A tryptophan, the only aromatic residue of the site, lies among charged side chains and leucines on a mostly helical surface of the target, a phasin domain-containing protein from Paracoccaceae.

Target sequence: MSFQWDDFIKRVLDGASLLAAQTVKGAVDQARKDTETFLRDTREKLERWTRALAKGDLERDEFELLIAARRSNMKMHALQAAGVTQNSLERFRSGLISLLIDSAFDVVS

Starting design, a 71-residue minibinder: SISDRVRRKLDSGGTLTKEEEKQFVKAFFDSLKANGRHALYDALLDMFDDFDFDDFDYDDDLIRAMLDLLD

A model of the two together, with the target as the first chain:
Amino acid sequence: MSFQWDDFIKRVLDGASLLAAQTVKGAVDQARKDTETFLRDTREKLERWTRALAKGDLERDEFELLIAARRSNMKMHALQAAGVTQNSLERFRSGLISLLIDSAFDVVS
Amino acid sequence: SISDRVRRKLDSGGTLTKEEEKQFVKAFFDSLKANGRHALYDALLDMFDDFDFDDFDYDDDLIRAMLDLLD
Repeated sequence: MSFQWDDFIKRVLDGASLLAAQTVKGAVDQARKDTETFLRDTREKLERWTRALAKGDLERDEFELLIAARRSNMKMHALQAAGVTQNSLERFRSGLISLLIDSAFDVVS
Repeated sequence: SISDRVRRKLDSGGTLTKEEEKQFVKAFFDSLKANGRHALYDALLDMFDDFDFDDFDYDDDLIRAMLDLLD
């Protein structure tokens, strides 16, 4: 297995900090916490899917579909508790989906 | 085809009924199996074991991604 999970996690968490500055206005700690919660809760699935992506068993658009299907599992409890508006929260979620996809392909390539 | 009807309905701003969603999702899974997309098929089945299938939220972006895969 050649997928570097620690590198993927670091890329996602670093990207989530930047995304938070652009979408949820300084709730960076809350955004990182919610991202860590998602990564932890979805770890086994993400590991299987990224391995399949690296092996060529999943195509890019198939991996994108799987990440998009997990949107409802991005609970965002820390961001909600910080008083982030629903519109800003949805922008963060959409950005996080893109970030997960891009980070996986950065590591696979 | 159900895929053509679903795409037209979304393009016109409509919302799928629960029956339309079920019909489309079934057709999508049947297509994955028929085209040998076993890794995606298995991943989706594993995902549905995590929650009630009837409670799954098929938002417009997800439905469009599924449509694009069928093309």

Every structure and effect here comes from a model's prediction of the interface, not from measurement. Mutations are always in the binder, and each variant is built on and compared with the working design, the best so far.

## Variant 1: Asp46→Ile and Phe56→Glu

Asp46, in helix 3, forms salt bridges with target Lys45 and Arg48, while loop residue Phe56 rests on target Ala69. In the model, the pair renders the binder less sticky toward the target. No reliable pose emerges. Losing either the charge pairing or the nonpolar contact could be responsible, and the starting design stays.

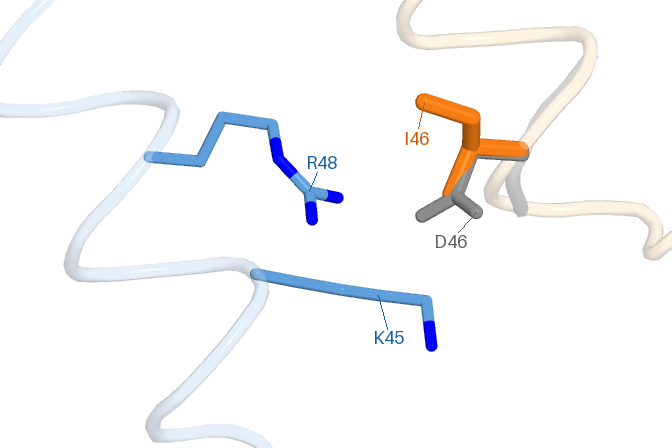
Asp46→Ile, with the old side chain gray, the new one orange, and target Lys45 and Arg48 blue. In every panel, a dashed line is a polar contact in that particular model; some don't hold up in repeat predictions, and the text doesn't count them.

## Variant 2: Met47→Glu

Met47, in helix 3, lies against target Trp49, Leu66, Ala69 and Arg70. The predicted effect of glutamate on binding is an improvement. Glu47 still touches Trp49 and forms salt bridges with target Lys45 and Arg70, while binder Arg37 gains one with target Glu59. Glutamate probably fits because its methylenes can lie along the tryptophan while its carboxylate reaches the positive charges. It is carried forward.

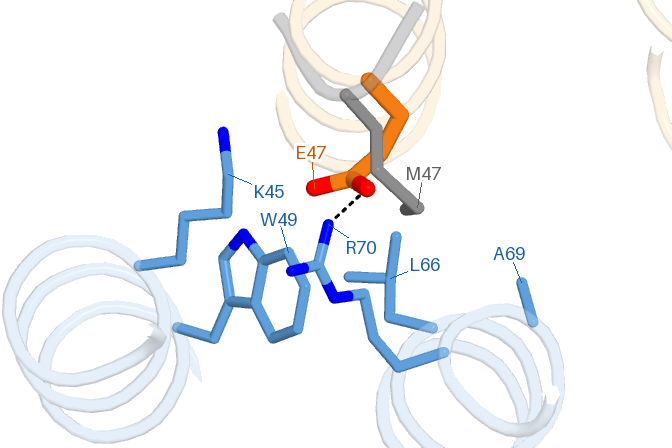
Met47→Glu, with target Lys45, Trp49, Leu66, Ala69 and Arg70.

## Variant 3: Arg37→Phe and Phe56→His

Loop residue Arg37 pairs with target Glu59 and Glu62 and hydrogen bonds to the backbone of target Asp57. Phe56 only grazes target Ala69. Together the mutations seem to diminish predicted affinity sharply.

Phe37 merely leans on Glu62, and His56 has no stable partner. Binder Asp46, Leu62 and Leu69 also lose contacts. Removing a positive charge from an acidic patch is a plausible cause, though the two mutations cannot be separated. Both are dropped.

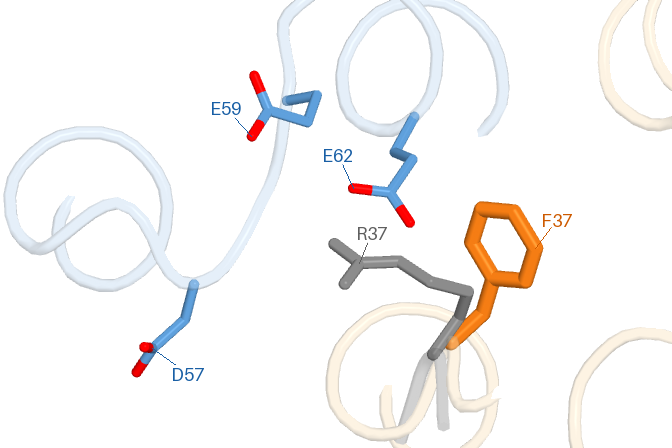
Arg37→Phe, with target Asp57, Glu59 and Glu62.

## Variant 4: Leu69→Ile

Leu69, in helix 4, contacts target Asp61, Glu62 and Leu65. With isoleucine there, the binder is predicted to hold about as tightly as the working design. Ile69 meets the same residues, suggesting that the branch point of this nonpolar side chain matters little. Leucine stays.

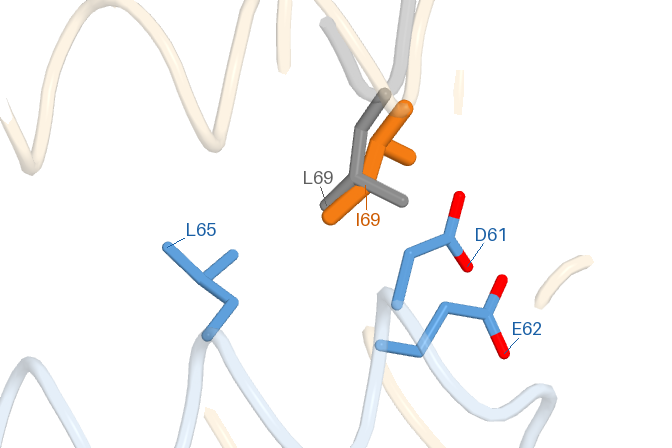
Leu69→Ile, with target Asp61, Glu62 and Leu65.

## Variant 5: Phe51→Val

Phe51 sits in a loop and makes no lasting contact with the target. Predicted affinity with valine: essentially unaltered. Val51 finds no partner either, which probably explains why the ring is dispensable. The working design is unchanged.

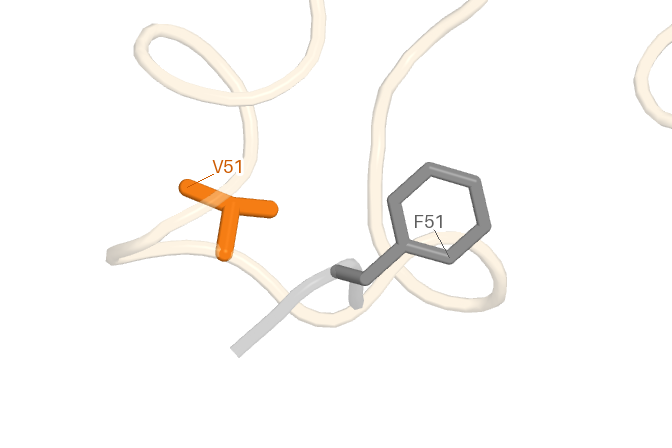
Phe51→Val, with the old binder laid onto the new pose and no target residue near enough to draw.

## Variant 6: Leu40→His

Leu40, in helix 3, nestles against target Glu62, Leu65 and Leu66. Histidine renders the modelled binder far less sticky toward the target. The complex cannot be placed with confidence, so the new contacts are unknown. A flat, polar imidazole is probably a poor match for the two target leucines. Leu40 is retained.

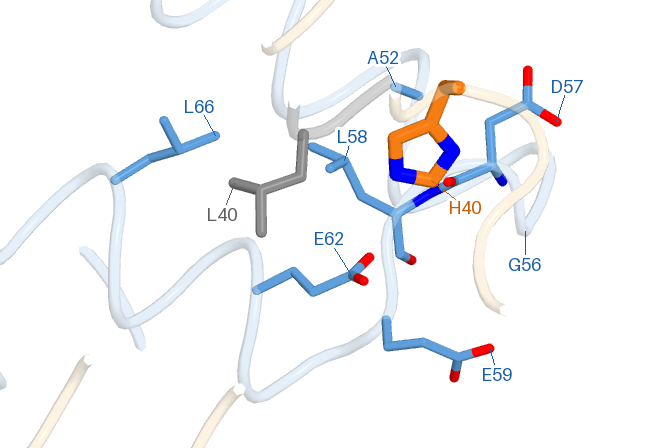
Leu40→His laid onto the earlier design's pose, with target residues including Leu58, Glu62 and Leu66.

## Variant 7: Asp57→Glu

Binder Asp57 is a loop residue with no steady partner at this stage. The computed effect of lengthening it, judged against the working design, is neutral. Glu57 keeps the charge and likewise stays unengaged. The salt bridge from binder Asp46 to target Lys45 disappears, hinting that it contributes little. The mutation is not kept.

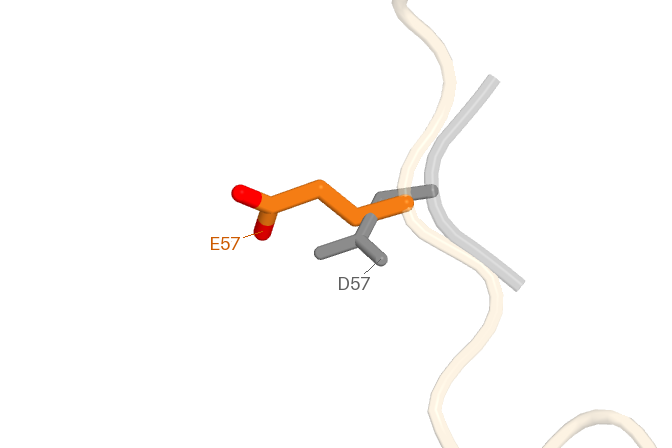
Asp57→Glu, with no target residue close enough to show.

## Variant 8: Leu40→Ala and Glu47→Ser

In helix 3, Leu40 covers target Glu62, Leu65 and Leu66, while Glu47 touches target Trp49 and pairs with target Lys45 and Arg70. Shortening both seems to diminish computed affinity greatly. No trustworthy pose remains. The binder presumably gives up nonpolar packing and charge pairing at once, in unknown proportions. Neither mutation is adopted.

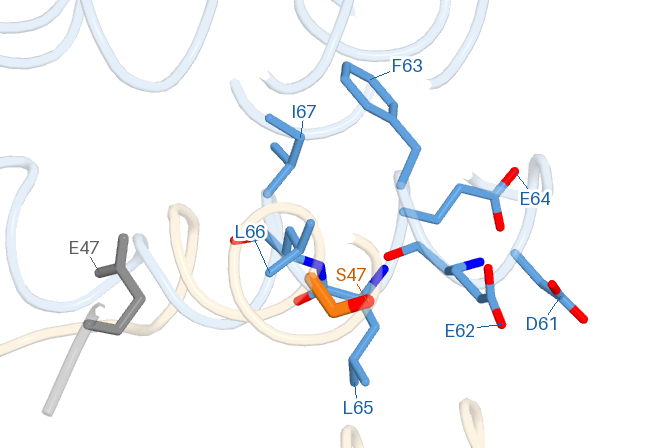
Glu47→Ser laid onto the earlier design's pose, with target residues Asp61 through Ile67.

## Variant 9: Glu47→Lys

This mutation reverses the charge of the helix 3 residue that bridges target Lys45 and Arg70 beside Trp49. The result is predicted to be a much looser binder than the working design, and its placement is uncertain. Lysine still offers methylenes to the tryptophan, so the likely fault is repulsion from the two basic neighbours. Glu47 stays.

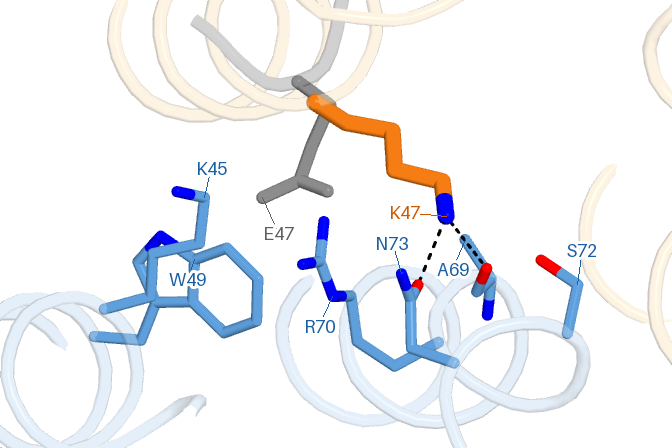
Glu47→Lys, with target residues including Lys45, Trp49 and Arg70.

## Variant 10: Phe28→Gln

Phe28 reaches from helix 2 to target Leu65. Predicted affinity with glutamine: severely compromised. The model settles on no convincing arrangement. A polar amide probably covers the leucine poorly, and losing the ring may also loosen the binder's own core. The mutation is discarded.

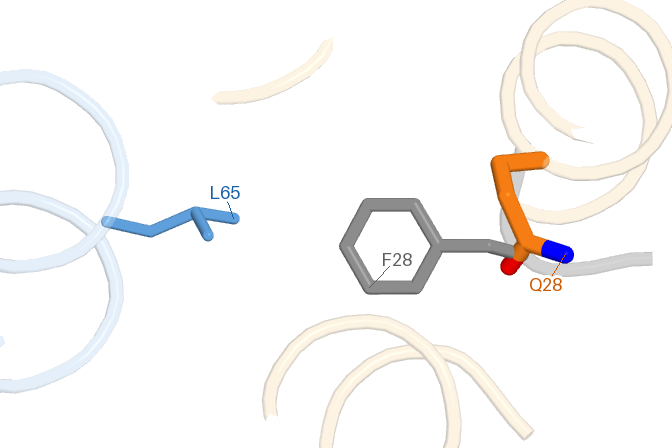
Phe28→Gln, with target Leu65.

## Variant 11: Asp57→Glu and Leu69→Ile

Binder Asp57 is unengaged in its loop, and Leu69 in helix 4 lies against target Asp61, Glu62 and Leu65. The combination renders the modelled binder about as sticky as before. Glu57 remains free and Ile69 keeps the same neighbours, consistent with each conservative change alone. Neither is carried forward.

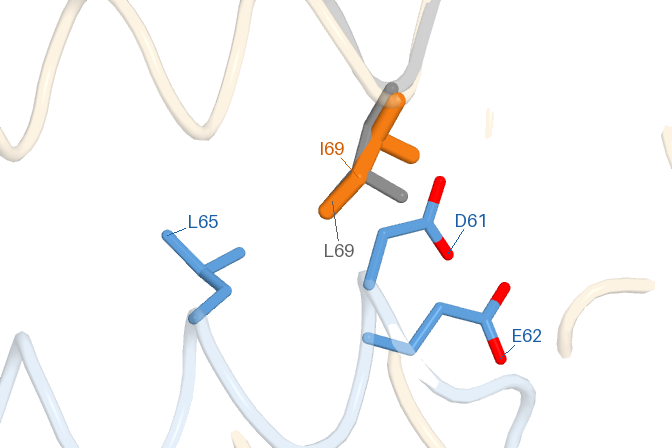
Leu69→Ile in the double variant, with target Asp61, Glu62 and Leu65.

## Variant 12: Phe51→Val and Ala65→Met

Loop residue Phe51 has no stable target contact, and Ala65 in helix 4 just brushes target Leu65. The predicted effect of the pair on binding is an improvement.

Val51 remains unengaged, but Met65 stretches across target Glu64, Leu65 and Ala68. Since Phe51→Val alone is neutral, the methionine is the likelier source of the gain, its flexible chain covering surface that alanine cannot reach. Both mutations enter the working design.

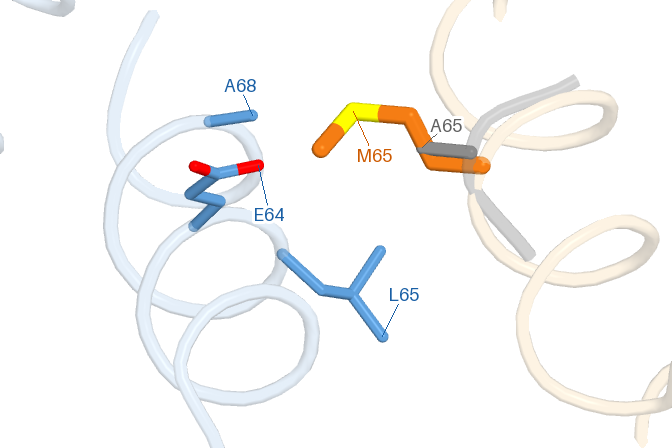
Ala65→Met, with target Glu64, Leu65 and Ala68.

## Variant 13: Asp46→Glu

Asp46, in helix 3, now makes only glancing contact with target Arg48. Glutamate seems to leave predicted affinity intact. The longer side chain does form a salt bridge with Arg48, but the attraction may only repay the cost of shedding water and ordering two flexible side chains. Asp46 stays.

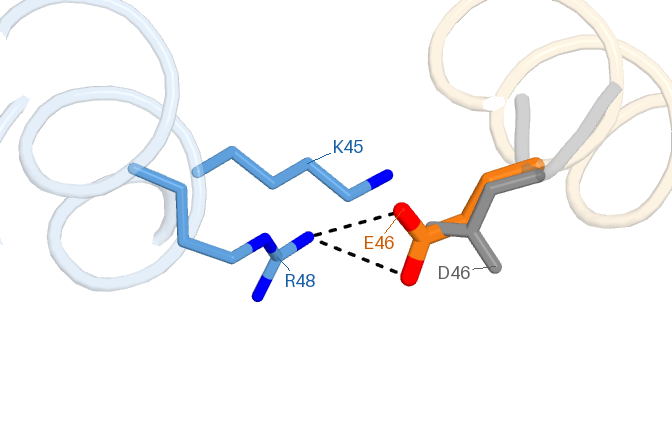
Asp46→Glu, with target Lys45 and Arg48.

## Variant 14: Ala39→Lys

Ala39, in helix 3, sits against target loop residues Asp57 and Leu58. With lysine, the binder is predicted to hold more tightly than the working design.

Lys39 contacts only target Asp57, without a salt bridge. Binder Arg37 switches its salt bridge from target Glu59 to Asp61 and leans on target Glu62, while binder Phe56 picks up target Asn73. Extra positive charge near this acidic stretch may help, as may the shifted contacts. Lys39 is carried forward.

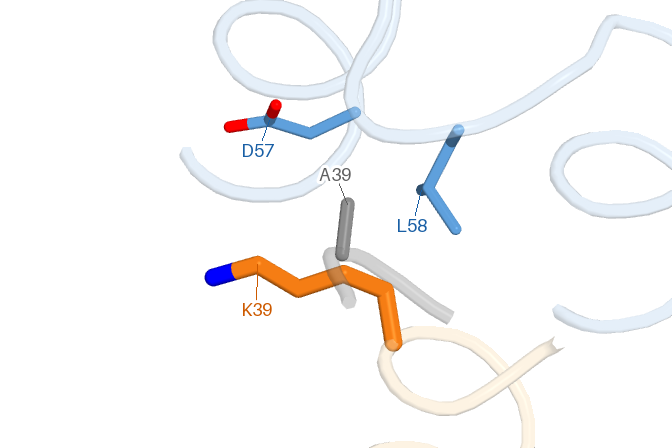
Ala39→Lys, with target Asp57 and Leu58.

## Variant 15: Phe56→Tyr

Loop residue Phe56 now rests on target Asn73, and tyrosine adds just a hydroxyl. Predicted affinity: heavily compromised. Tyr56 hydrogen bonds to the backbone of target Ala69, but binder Arg37 loses its contacts with target Asp61 and Glu62, and binder Asp50 loses its salt bridge with target Lys45. Accommodating the hydroxyl may shift the binder, costing more than the new bond returns. Phe56 stays.

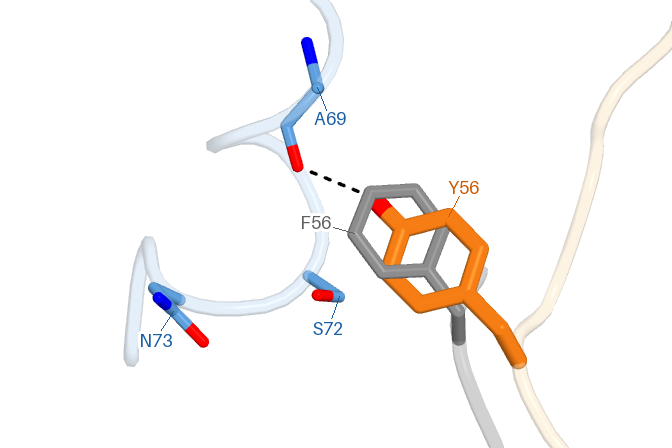
Phe56→Tyr, with target Ala69, Ser72 and Asn73.

## Variant 16: Glu47→Arg and Phe56→Tyr

Glu47 in helix 3 pairs with target Lys45 and Arg70 beside Trp49, and Phe56 in the loop touches target Asn73. The two mutations render the binder far less sticky in the model, with no dependable pose. Arginine probably meets the same repulsion as lysine, but the tyrosine is damaging alone, so arginine's share is unknown. Both are dropped.

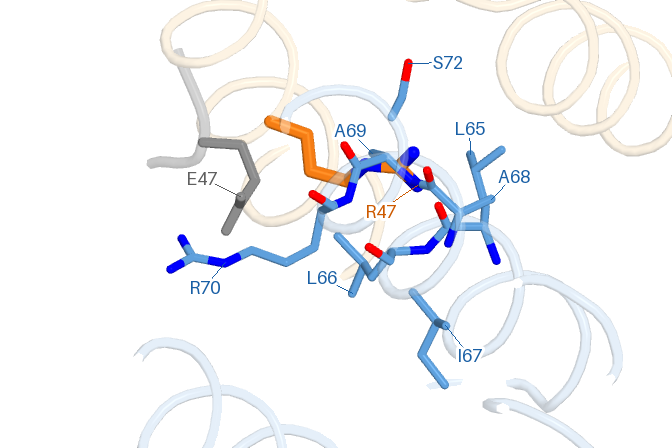
Glu47→Arg laid onto the earlier design's pose, with target residues including Leu66, Ala69 and Arg70.

## Variant 17: Asp59→Leu

Loop residue Asp59 forms salt bridges with target Arg71 and Arg93. The computed effect of leucine on binding is a large reduction.

Leu59 has no steady partner. Binder Arg37, Phe56 and Asp57 lose their links to target Asp61, Asn73 and Ser72 respectively, and new contacts from binder Leu44, Glu47 and Tyr58 do not compensate. The carboxylate probably anchors this loop to the two arginines, and it is retained.

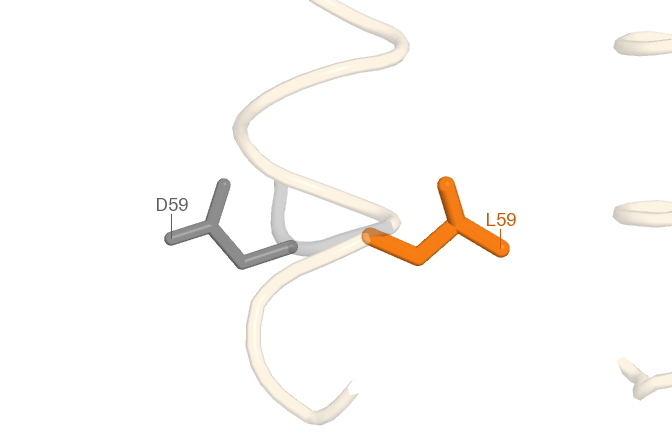
Asp59→Leu, with the old binder laid onto the new pose and no target residue near enough to draw.

## Variant 18: Leu44→Phe

Leu44, in helix 3, touches target Leu66. Phenylalanine seems to enhance predicted affinity. Phe44 lies on target Leu65 and Ala69 instead, while binder Arg37 stops leaning on target Glu62 and binder Leu69 leaves target Leu65. The broader ring probably fills the nonpolar centre well enough to outweigh those losses. It is kept.

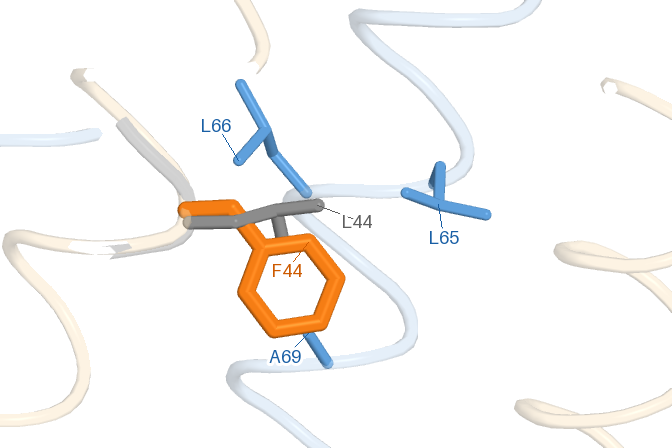
Leu44→Phe, with target Leu65, Leu66 and Ala69.

## What the target wants

The best design overall is variant 18, which carries Ala39→Lys, Leu44→Phe, Met47→Glu, Phe51→Val and Ala65→Met. It is predicted to bind far better than the start, with a confidently modelled interface.

Final sequence: SISDRVRRKLDSGGTLTKEEEKQFVKAFFDSLKANGRHKLYDAFLDEFDDVDFDDFDYDDDLIRMMLDLLD

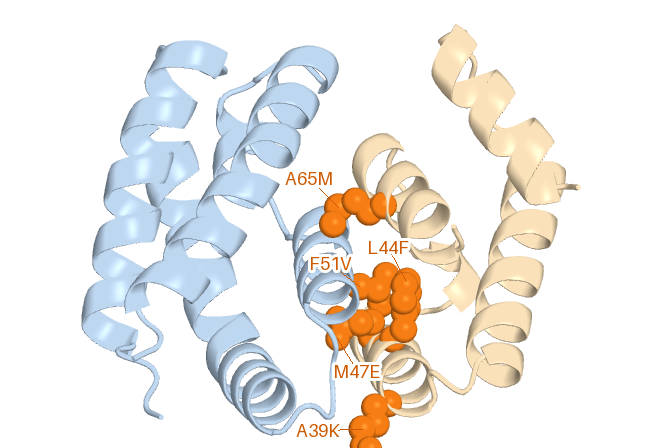
The whole final complex, with the target pale blue, the binder pale orange, and side chains that differ from the start as orange spheres.

The predictions favor a nonpolar cover over target Leu65 and its neighbours Leu66, Ala68 and Ala69, supplied by binder Phe28, Leu40, Phe44, Leu62, Met65 and Met66. Larger hydrophobic side chains appear to suit positions 44 and 65, whereas the polar replacements tried at 28 and 40 are very costly.

Around this centre, they favor complementary charges. Binder Glu47 and Asp50 face target Lys45 and Arg70, and binder Asp59 pairs with target Arg71. On the other flank, binder Arg37 and Lys39 face the target's acidic stretch from Asp57 to Glu62.

The predictions argue against positive charge at binder position 47, against trading the acid at 59 for a hydrophobic residue, and against even a hydroxyl on Phe56. Swaps that keep binder positions 46 and 57 acidic, or 51 and 69 nonpolar, make little computed difference. A new salt bridge or hydrogen bond does not by itself raise predicted affinity, so each is best judged alongside what happens to the rest of the interface.